# Designing a nanobody against a DUF370 domain-containing protein

The target is a DUF370 domain-containing protein from a Clostridiaceae bacterium.

Target sequence: MDNTIFIRIGDSSVISLQRLIAIVDANSAPIRRMIQEARDRGTLIDTTYGKKTEAVLIMDSDHIILSSRDINQLNKTIDEAIKNKEEE

Starting nanobody, numbered sequentially rather than by an antibody scheme: QVQLQESGGGLVQAGGSLRLSCTTSGFLSSLALSSWFRQAPGEEREFVGAINRNGSFTDYADSVKGRFTISRDNAKNTFYLQMNSLKTEDTAVYYCAKGYAFIRGGRQRGAKYWGQGTQVTVSS

In silico complex, binder last:
């Protein structure tokens, strides 16, 4: 846990890179059903703040996180966080 | 430096078996997703399979389902690809990978950290 890399995905939202399984494009029918199911079970975390969902992050805790940042934006944020950690 | 190291590649006859190992170090060992990819000459790297940290999630490409099995030994910071009933079309460089998957159009397209690759050659 001391080497945890935190990824900022919104103004007040961070995730652990170590627990991230997948980043999925939000514009497919299978992911829309996954979102509905997660909402029904209470495992949905919405960080879009009313903006359009562009990507879904799947966590190893079975939670999914809605992001208004797309895969490219998230990947850039992740690359920056990894670079900063490696410079420590 | 982060490192992933594949081992266990080699020459095997069709119908045979081979077990690949991937040893990780540092923070890579704490990342949730462990994956295998392969690349034949002149082709793009393709997904083979993945397993999460506790083994509750596994996924395999259709071309290897029933023949390949991914497992892990967290105490050794190692995960494995058991390849059975090998075919000549399984010949490729096999890469282990750690980190999250990129999924577009329902397919895993890549991973964050990659090993050096190990050659698997299946002869008839």
């Amino acid at each position: 846990m001391d080497n945890t890399i935190f990824i900022r995905i919104g103004d007040s939202s961070v995730i652990s890179l170590q627990r991230l399984i997948a980043i999925v494009d939000a514009n497919s029918a299978p992911i829309r059903r996954m979102i509905q199911e997660a909402r029904d079970r209470g495992t949905l975390i919405d960080t879009t703040y009313g903006k359009k969902t562009e990507a879904v992050l799947i966590m190893d805790s079975d939670h999914i996180i809605l992001s208004s940042r797309d895969i490219n934006q998230l990947n850039k944020t992740i690359d920056e966080a990894i670079k900063n950690k490696e410079e420590e | 430096q982060v490192q992933l190291q594949e081992s266990g590649g080699g020459l095997v006859q069709a119908g045979g078996s081979l077990r690949l190992s991937c040893t990780t170090s540092g923070f890579l060992s704490s990342l949730a997703l462990s994956s295998w990819f392969r690349q034949a000459p002149g082709e793009e790297r393709e997904f083979v399979g993945a397993i999460n940290r506790n083994g509750s999630f596994t996924d395999y490409a259709d071309s290897v389902k029933g023949r390949f099995t991914i497992s892990r030994d967290n105490a050794k910071n190692t995960f494995y690809l058991q390849m059975n009933s090998l075919k000549t079309e399984d010949t490729a460089v096999y890469y282990c990978a750690k980190g999250y998957a990129f999924i577009r159009g329902g397919r895993q397209r890549g991973a964050k950290y990659w090993g050096q690759g190990t050659q698997v050659t299946v002869s008839s």

All structures and binding effects described here are computed predictions, not experimental findings.

## 1. S30E and L33H

The first variant puts glutamate and histidine into the binder's CDR1. The starting design has no reliable placement on the target, so S30 and L33 have no assignable contacts. The variant scores below the start and is dropped. Its placement is also uncertain, leaving the decline unexplained.

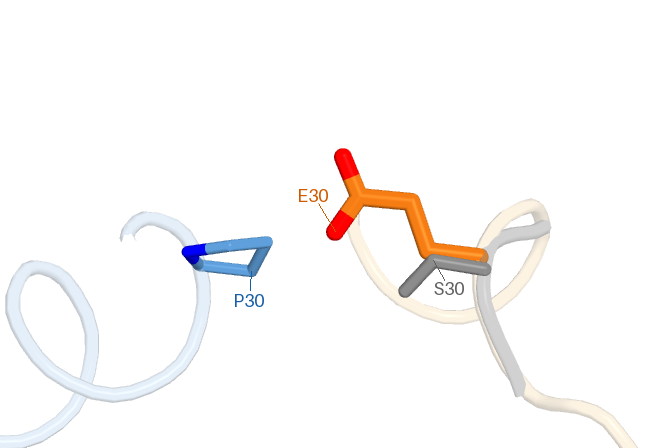
S30E near target P30, with the old binder laid onto the new pose; old side chains are gray, new ones orange and target residues blue. Throughout, dashed lines are the polar contacts of just the one model drawn; the discussion ignores those that don't recur across predictions.

## 2. I103W

In CDR3, I103, which has no established partner, becomes a bulky tryptophan. Predicted affinity is essentially unchanged. No definite binding mode emerges, and the start remains the best design so far.

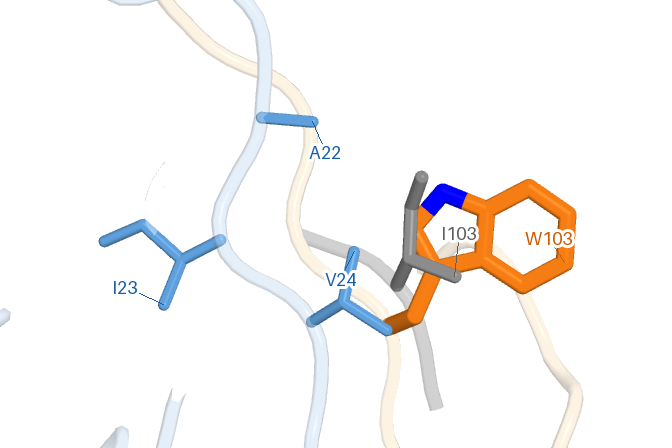
I103W with target A22, I23 and V24.

## 3. Y113A

This substitution removes the aromatic ring of Y113, another CDR3 residue whose contacts are unknown. The variant scores about level with the start. It still cannot be placed with confidence, and tyrosine stays.

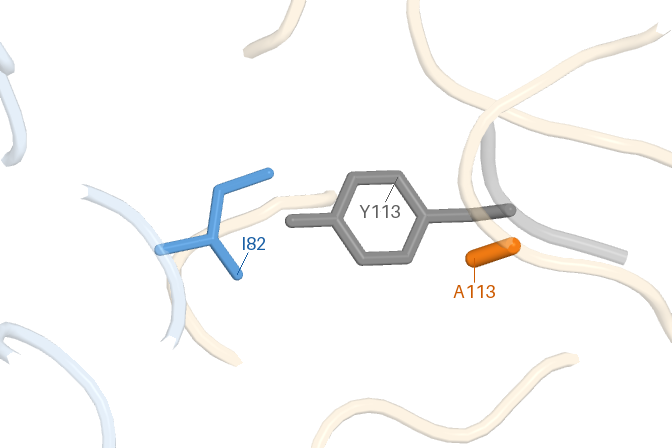
Y113A with target I82.

## 4. S30Y, A32T and F102H

Two small CDR1 residues grow, and F102 in CDR3 becomes more polar; none has defined contacts beforehand. Together the substitutions are expected to reduce affinity, and they are discarded. There is no dependable structure to suggest why.

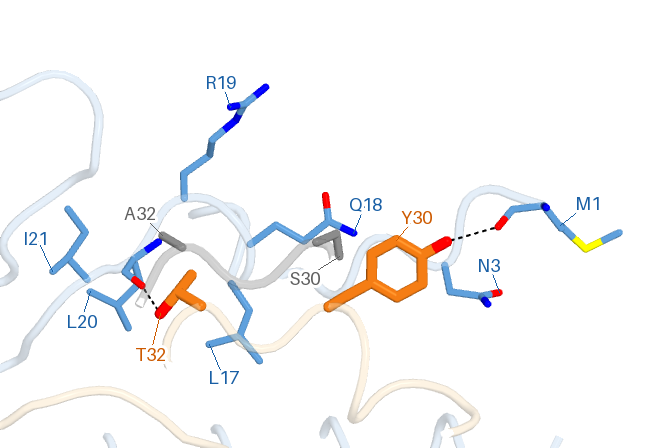
A32T and S30Y with target M1, N3 and L17 through I21.

## 5. A101L

Leucine replaces A101 in CDR3 of the still unplaced starting design. This variant scores far above the start and becomes the best design so far.

A well-defined complex now appears, with the backbone of binder L101 hydrogen-bonded to the backbone of target strand residues I21 and I23. Alanine has the same backbone groups, so the benefit is probably indirect. Leucine adopts an extended conformation more readily and may help CDR3 pair with the target strand.

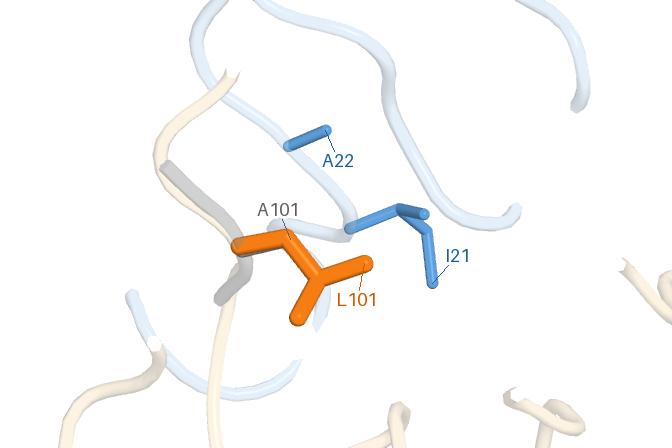
A101L with target I21 and A22.

## 6. F102N and K112N

Two CDR3 residues become asparagine. Binder F102 only grazes target I23 and N75, while binder K112 forms a salt bridge with target D79. The pair is expected to reduce affinity sharply and is not kept.

The binder loses its defined placement. Neutral asparagine cannot preserve a salt bridge and is a poor partner for a nonpolar surface, so either substitution could be responsible.

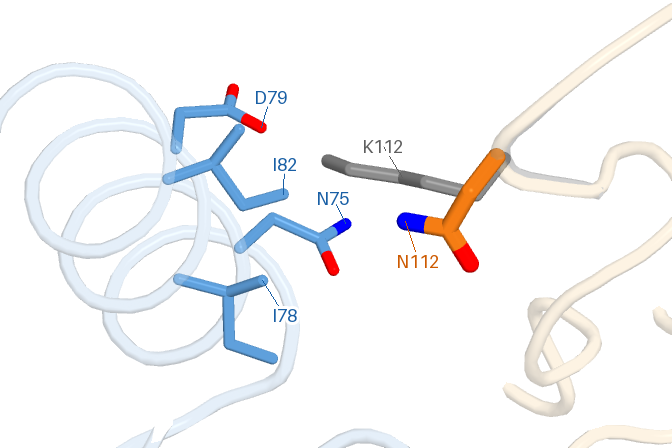
K112N, with the variant laid onto the earlier design's pose, near target N75, I78, D79 and I82.

## 7. Y100F and K112R

Binder Y100 lies against target L17, L20, I21, I23 and I78 and hydrogen-bonds to target N75. Here it loses its hydroxyl, while binder K112, the partner of target D79, becomes arginine. The variant scores above the best design so far, and both substitutions carry forward.

F100 keeps the same hydrophobic neighbors, and R112 holds the salt bridge while taking over the hydrogen bond to target N75. Elsewhere, binder L31 leaves target L17, and binder G105 loses a hydrogen bond to target D25. Phenylalanine plausibly suits the nonpolar patch, while arginine's broad charged group can serve neighboring polar partners, but their contributions cannot be separated.

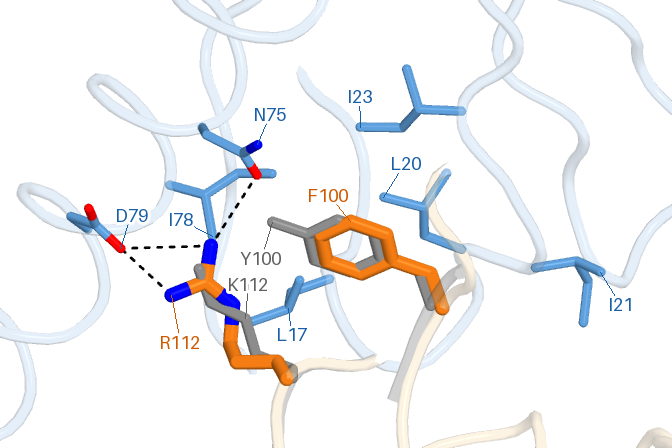
Y100F and K112R with target L17, L20, I21, I23, N75, I78 and D79.

## 8. F100Y, L101F and R104Q

In CDR3, F100 on the hydrophobic patch reverts to tyrosine, and the strand-pairing L101 becomes aromatic. Glutamine replaces R104, which rests on target I71 and hydrogen-bonds to target N72. The result scores far below the best design so far.

No reliable complex remains. Tyrosine at 100 is compatible with a defined complex in variant 5, so suspicion falls more on the bulk at 101 or the shorter, neutral side chain at 104.

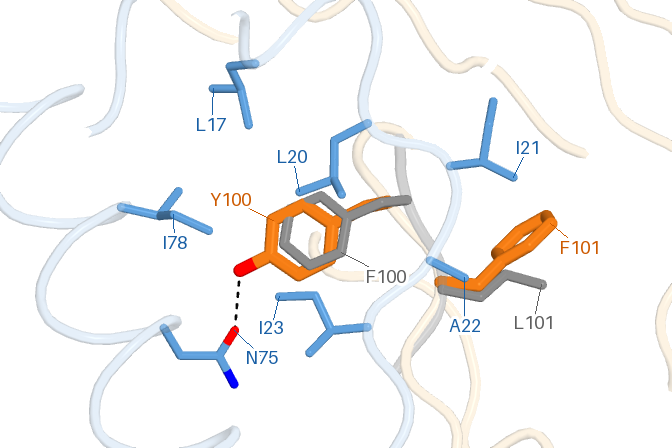
F100Y and L101F with target L17, L20 through I23, N75 and I78.

## 9. F27Q, N52A and F57L

Binder F27 in CDR1 contacts target I5. In CDR2, N52 hydrogen-bonds to target D60, and F57 leans on target I21. Replacing all three is expected to reduce affinity greatly.

Q27 keeps target I5 and reaches target K85 and E86, but A52 and L57 only brush target I21. Nearby contacts rearrange, with binder A32 leaving target D60 and binder R112 losing its bond to target N75. The new contacts apparently fail to make up for the looser fit around target I21 and D60.

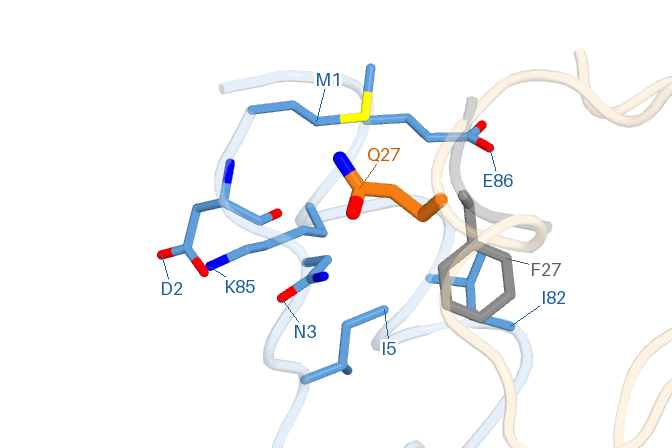
F27Q, with the old binder laid onto the new pose, near target N3, I5, I82, K85 and E86.

## 10. L33K, L101W and R104Q

Lysine replaces L33 in CDR1, which sits against target I21. In CDR3, the strand-pairing L101 becomes tryptophan, and R104, the partner of target I71 and N72, becomes glutamine. This combination scores far below the best design so far.

Its binding mode is unresolved. A charge beside target I21 could be costly, and the variant shares both R104Q and an aromatic residue at 101 with variant 8, so no single cause stands out.

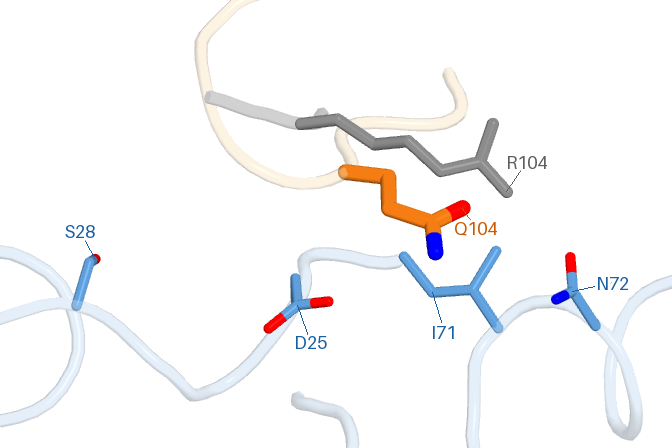
R104Q with target D25, S28, I71 and N72.

## 11. L33I and Q108I

Isoleucine replaces both binder L33, on target I21, and Q108, a CDR3 residue with no persistent target contact. The substitutions are expected to reduce affinity.

I33 still meets target I21, and I108 finds no steady partner. The binder gains packing against target L17, D25 and I82, but its A32 and N52 lose target D60 and its F57 loses target I21. Branching closer to the backbone at 33 may disturb these neighbors.

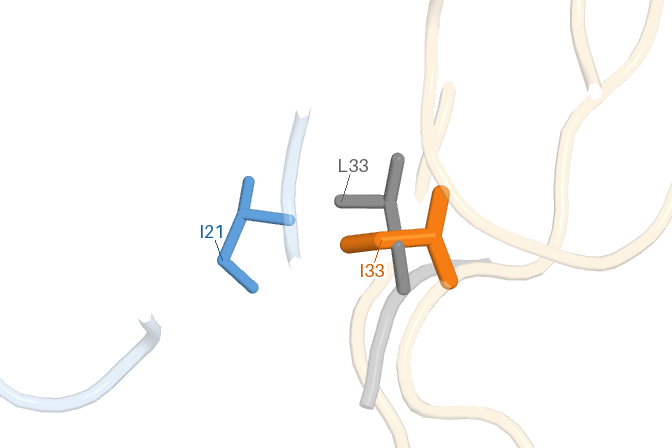
L33I with target I21.

## 12. F27L and Y113L

Two binder aromatics become leucine: F27, which contacts target I5, and Y113, which skims target I82. The variant scores far below the best design so far, still variant 7.

L27 touches target N3, I5 and K85, L113 has no lasting contact, and binder R112 loses its hydrogen bond to target N75. These modest shifts do not fully explain so large a drop; either ring might also support the shape of its loop.

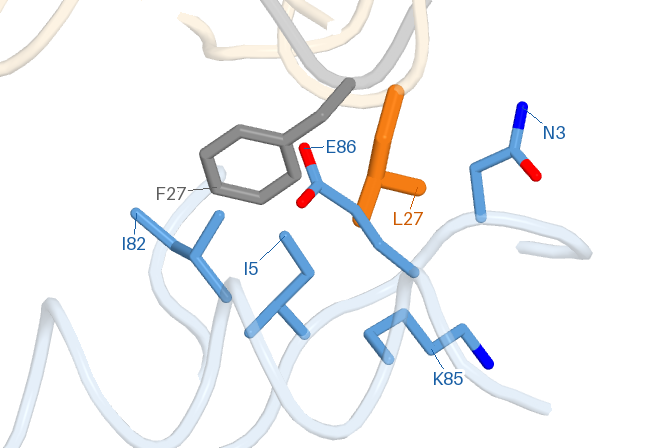
F27L, with the old binder laid onto the new pose, near target N3, I5, I82, K85 and E86.

## 13. F100V, G105T and R112N

In CDR3, F100 covers the hydrophobic patch, G105 lightly touches target S28, and R112 engages target N75 and D79. Substituting all three is expected to reduce affinity severely.

The binder no longer settles into a clear position. Valine probably covers too little of the patch, asparagine removes the charge, and threonine may restrict a backbone that needs glycine's freedom. Any of these could contribute.

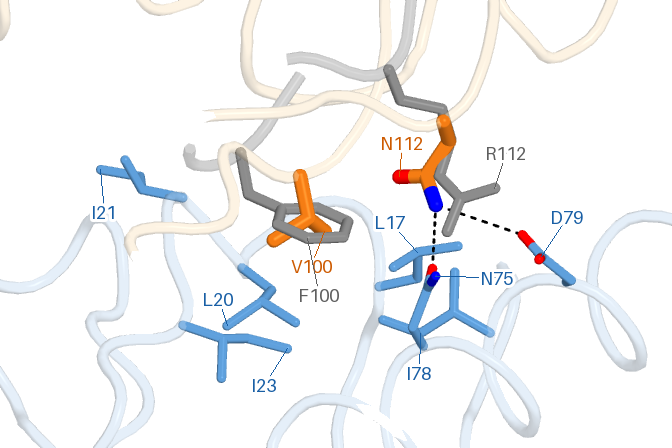
F100V and R112N with target L17, L20, I21, I23, N75, I78 and D79.

## 14. F27I and F57I

Binder F27 and F57, resting on target I5 and I21 respectively, both become isoleucine. This variant scores far below the best design so far.

I27 contacts target I5, K85 and E86, but I57 disengages. Binder A32 and N52 lose target D60, and binder R112 loses target N75, despite gains elsewhere at target L17 and D79. As in variant 9, ring shape may matter, although neither position is changed alone.

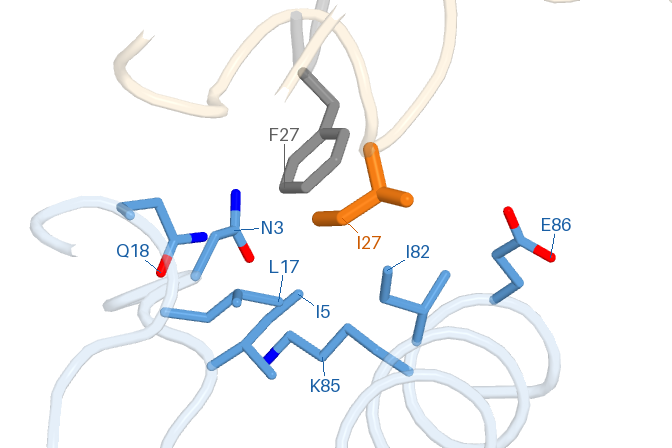
F27I with target N3, I5, L17, Q18, I82, K85 and E86.

## 15. L33I

Binder L33, against target I21, now becomes isoleucine with no accompanying change. On its own, this substitution is expected to reduce affinity greatly.

The complex becomes uncertain. Since the two side chains are isomers, the position seems to depend on leucine's shape as well as its hydrophobicity. The contacts do not explain why the loss is milder alongside Q108I in variant 11.

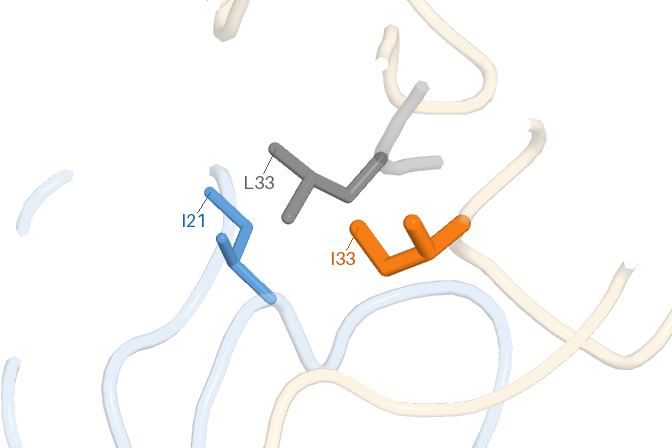
L33I with target I21.

## 16. A32H and R112I

Binder A32 makes a backbone-to-backbone hydrogen bond with target Q18 and sits against target D60; binder R112 bonds to target N75 and D79. With histidine and isoleucine in their places, the design scores far below variant 7.

No trustworthy placement survives. Histidine may crowd a close backbone approach, and isoleucine cannot make arginine's polar interactions.

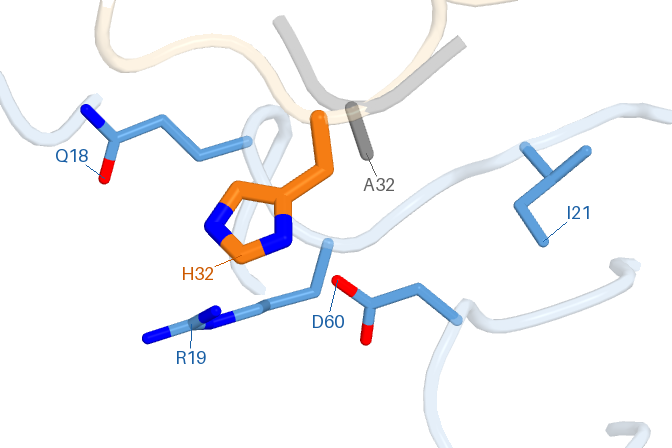
A32H with target Q18, R19, I21 and D60.

## 17. S56R, F102L and R109E

Neither S56 in CDR2 nor R109 in CDR3 has a stable target contact, while binder F102 rests on target I71. The three substitutions together are expected to enhance affinity, and all are kept.

R56 forms a salt bridge with target D62, L102 fits against target I23, I71 and N75, and E109 has no steady partner. Binder F27 also gains target Q18, and binder R112 gains target I82. The added charge pair and leucine's fit between strand and helix are plausible causes, though neither is isolated.

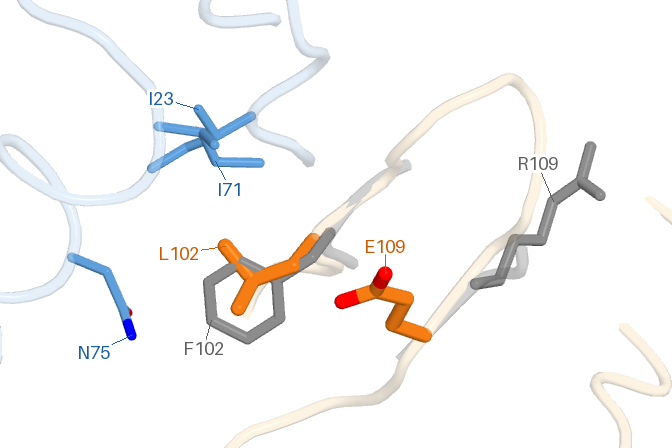
F102L and R109E with target I23, I71 and N75.

## The resulting design and what the target wants

The best design overall is variant 17, which scores far above the start and carries S56R, Y100F, A101L, F102L, R109E and K112R.

Final sequence: QVQLQESGGGLVQAGGSLRLSCTTSGFLSSLALSSWFRQAPGEEREFVGAINRNGRFTDYADSVKGRFTISRDNAKNTFYLQMNSLKTEDTAVYYCAKGFLLIRGGRQEGARYWGQGTQVTVSS

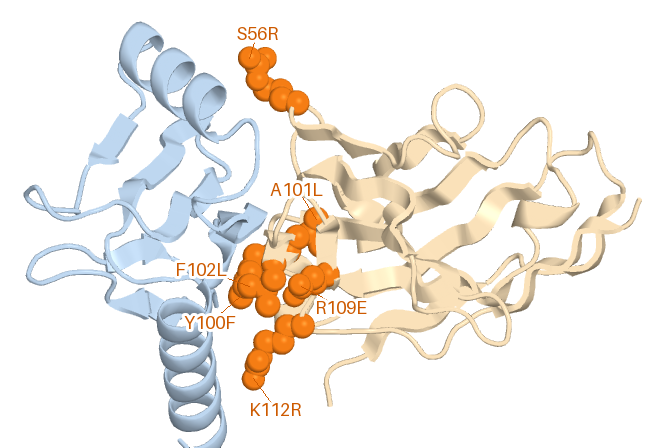
The final complex, with the target pale blue, the binder pale orange and side chains that differ from the start as orange spheres.

The predictions favor a CDR3 that pairs with the target strand from I21 to D25 through the backbones of binder L101 and I103. Leucine at 101 is the only substitution shown to help on its own. Around it, they favor phenylalanine at 100 on the hydrophobic patch, a nonpolar residue such as leucine at 102, and arginines at 104 and 112 facing target helix residues N72 and D79.

In the other binder loops, the favored arrangement has F27 on target I5, a small A32 beside target Q18, and L33 and F57 against target I21. Binder N52 and R56 supply a hydrogen bond and a positive charge to the acidic target residues D60 and D62.

The clearest substitution to avoid is L33I. Combinations that remove the ring at 27, 57 or 100, put an aromatic at 101, or neutralize 104 or 112 are also expected to reduce affinity, though individual blame remains uncertain.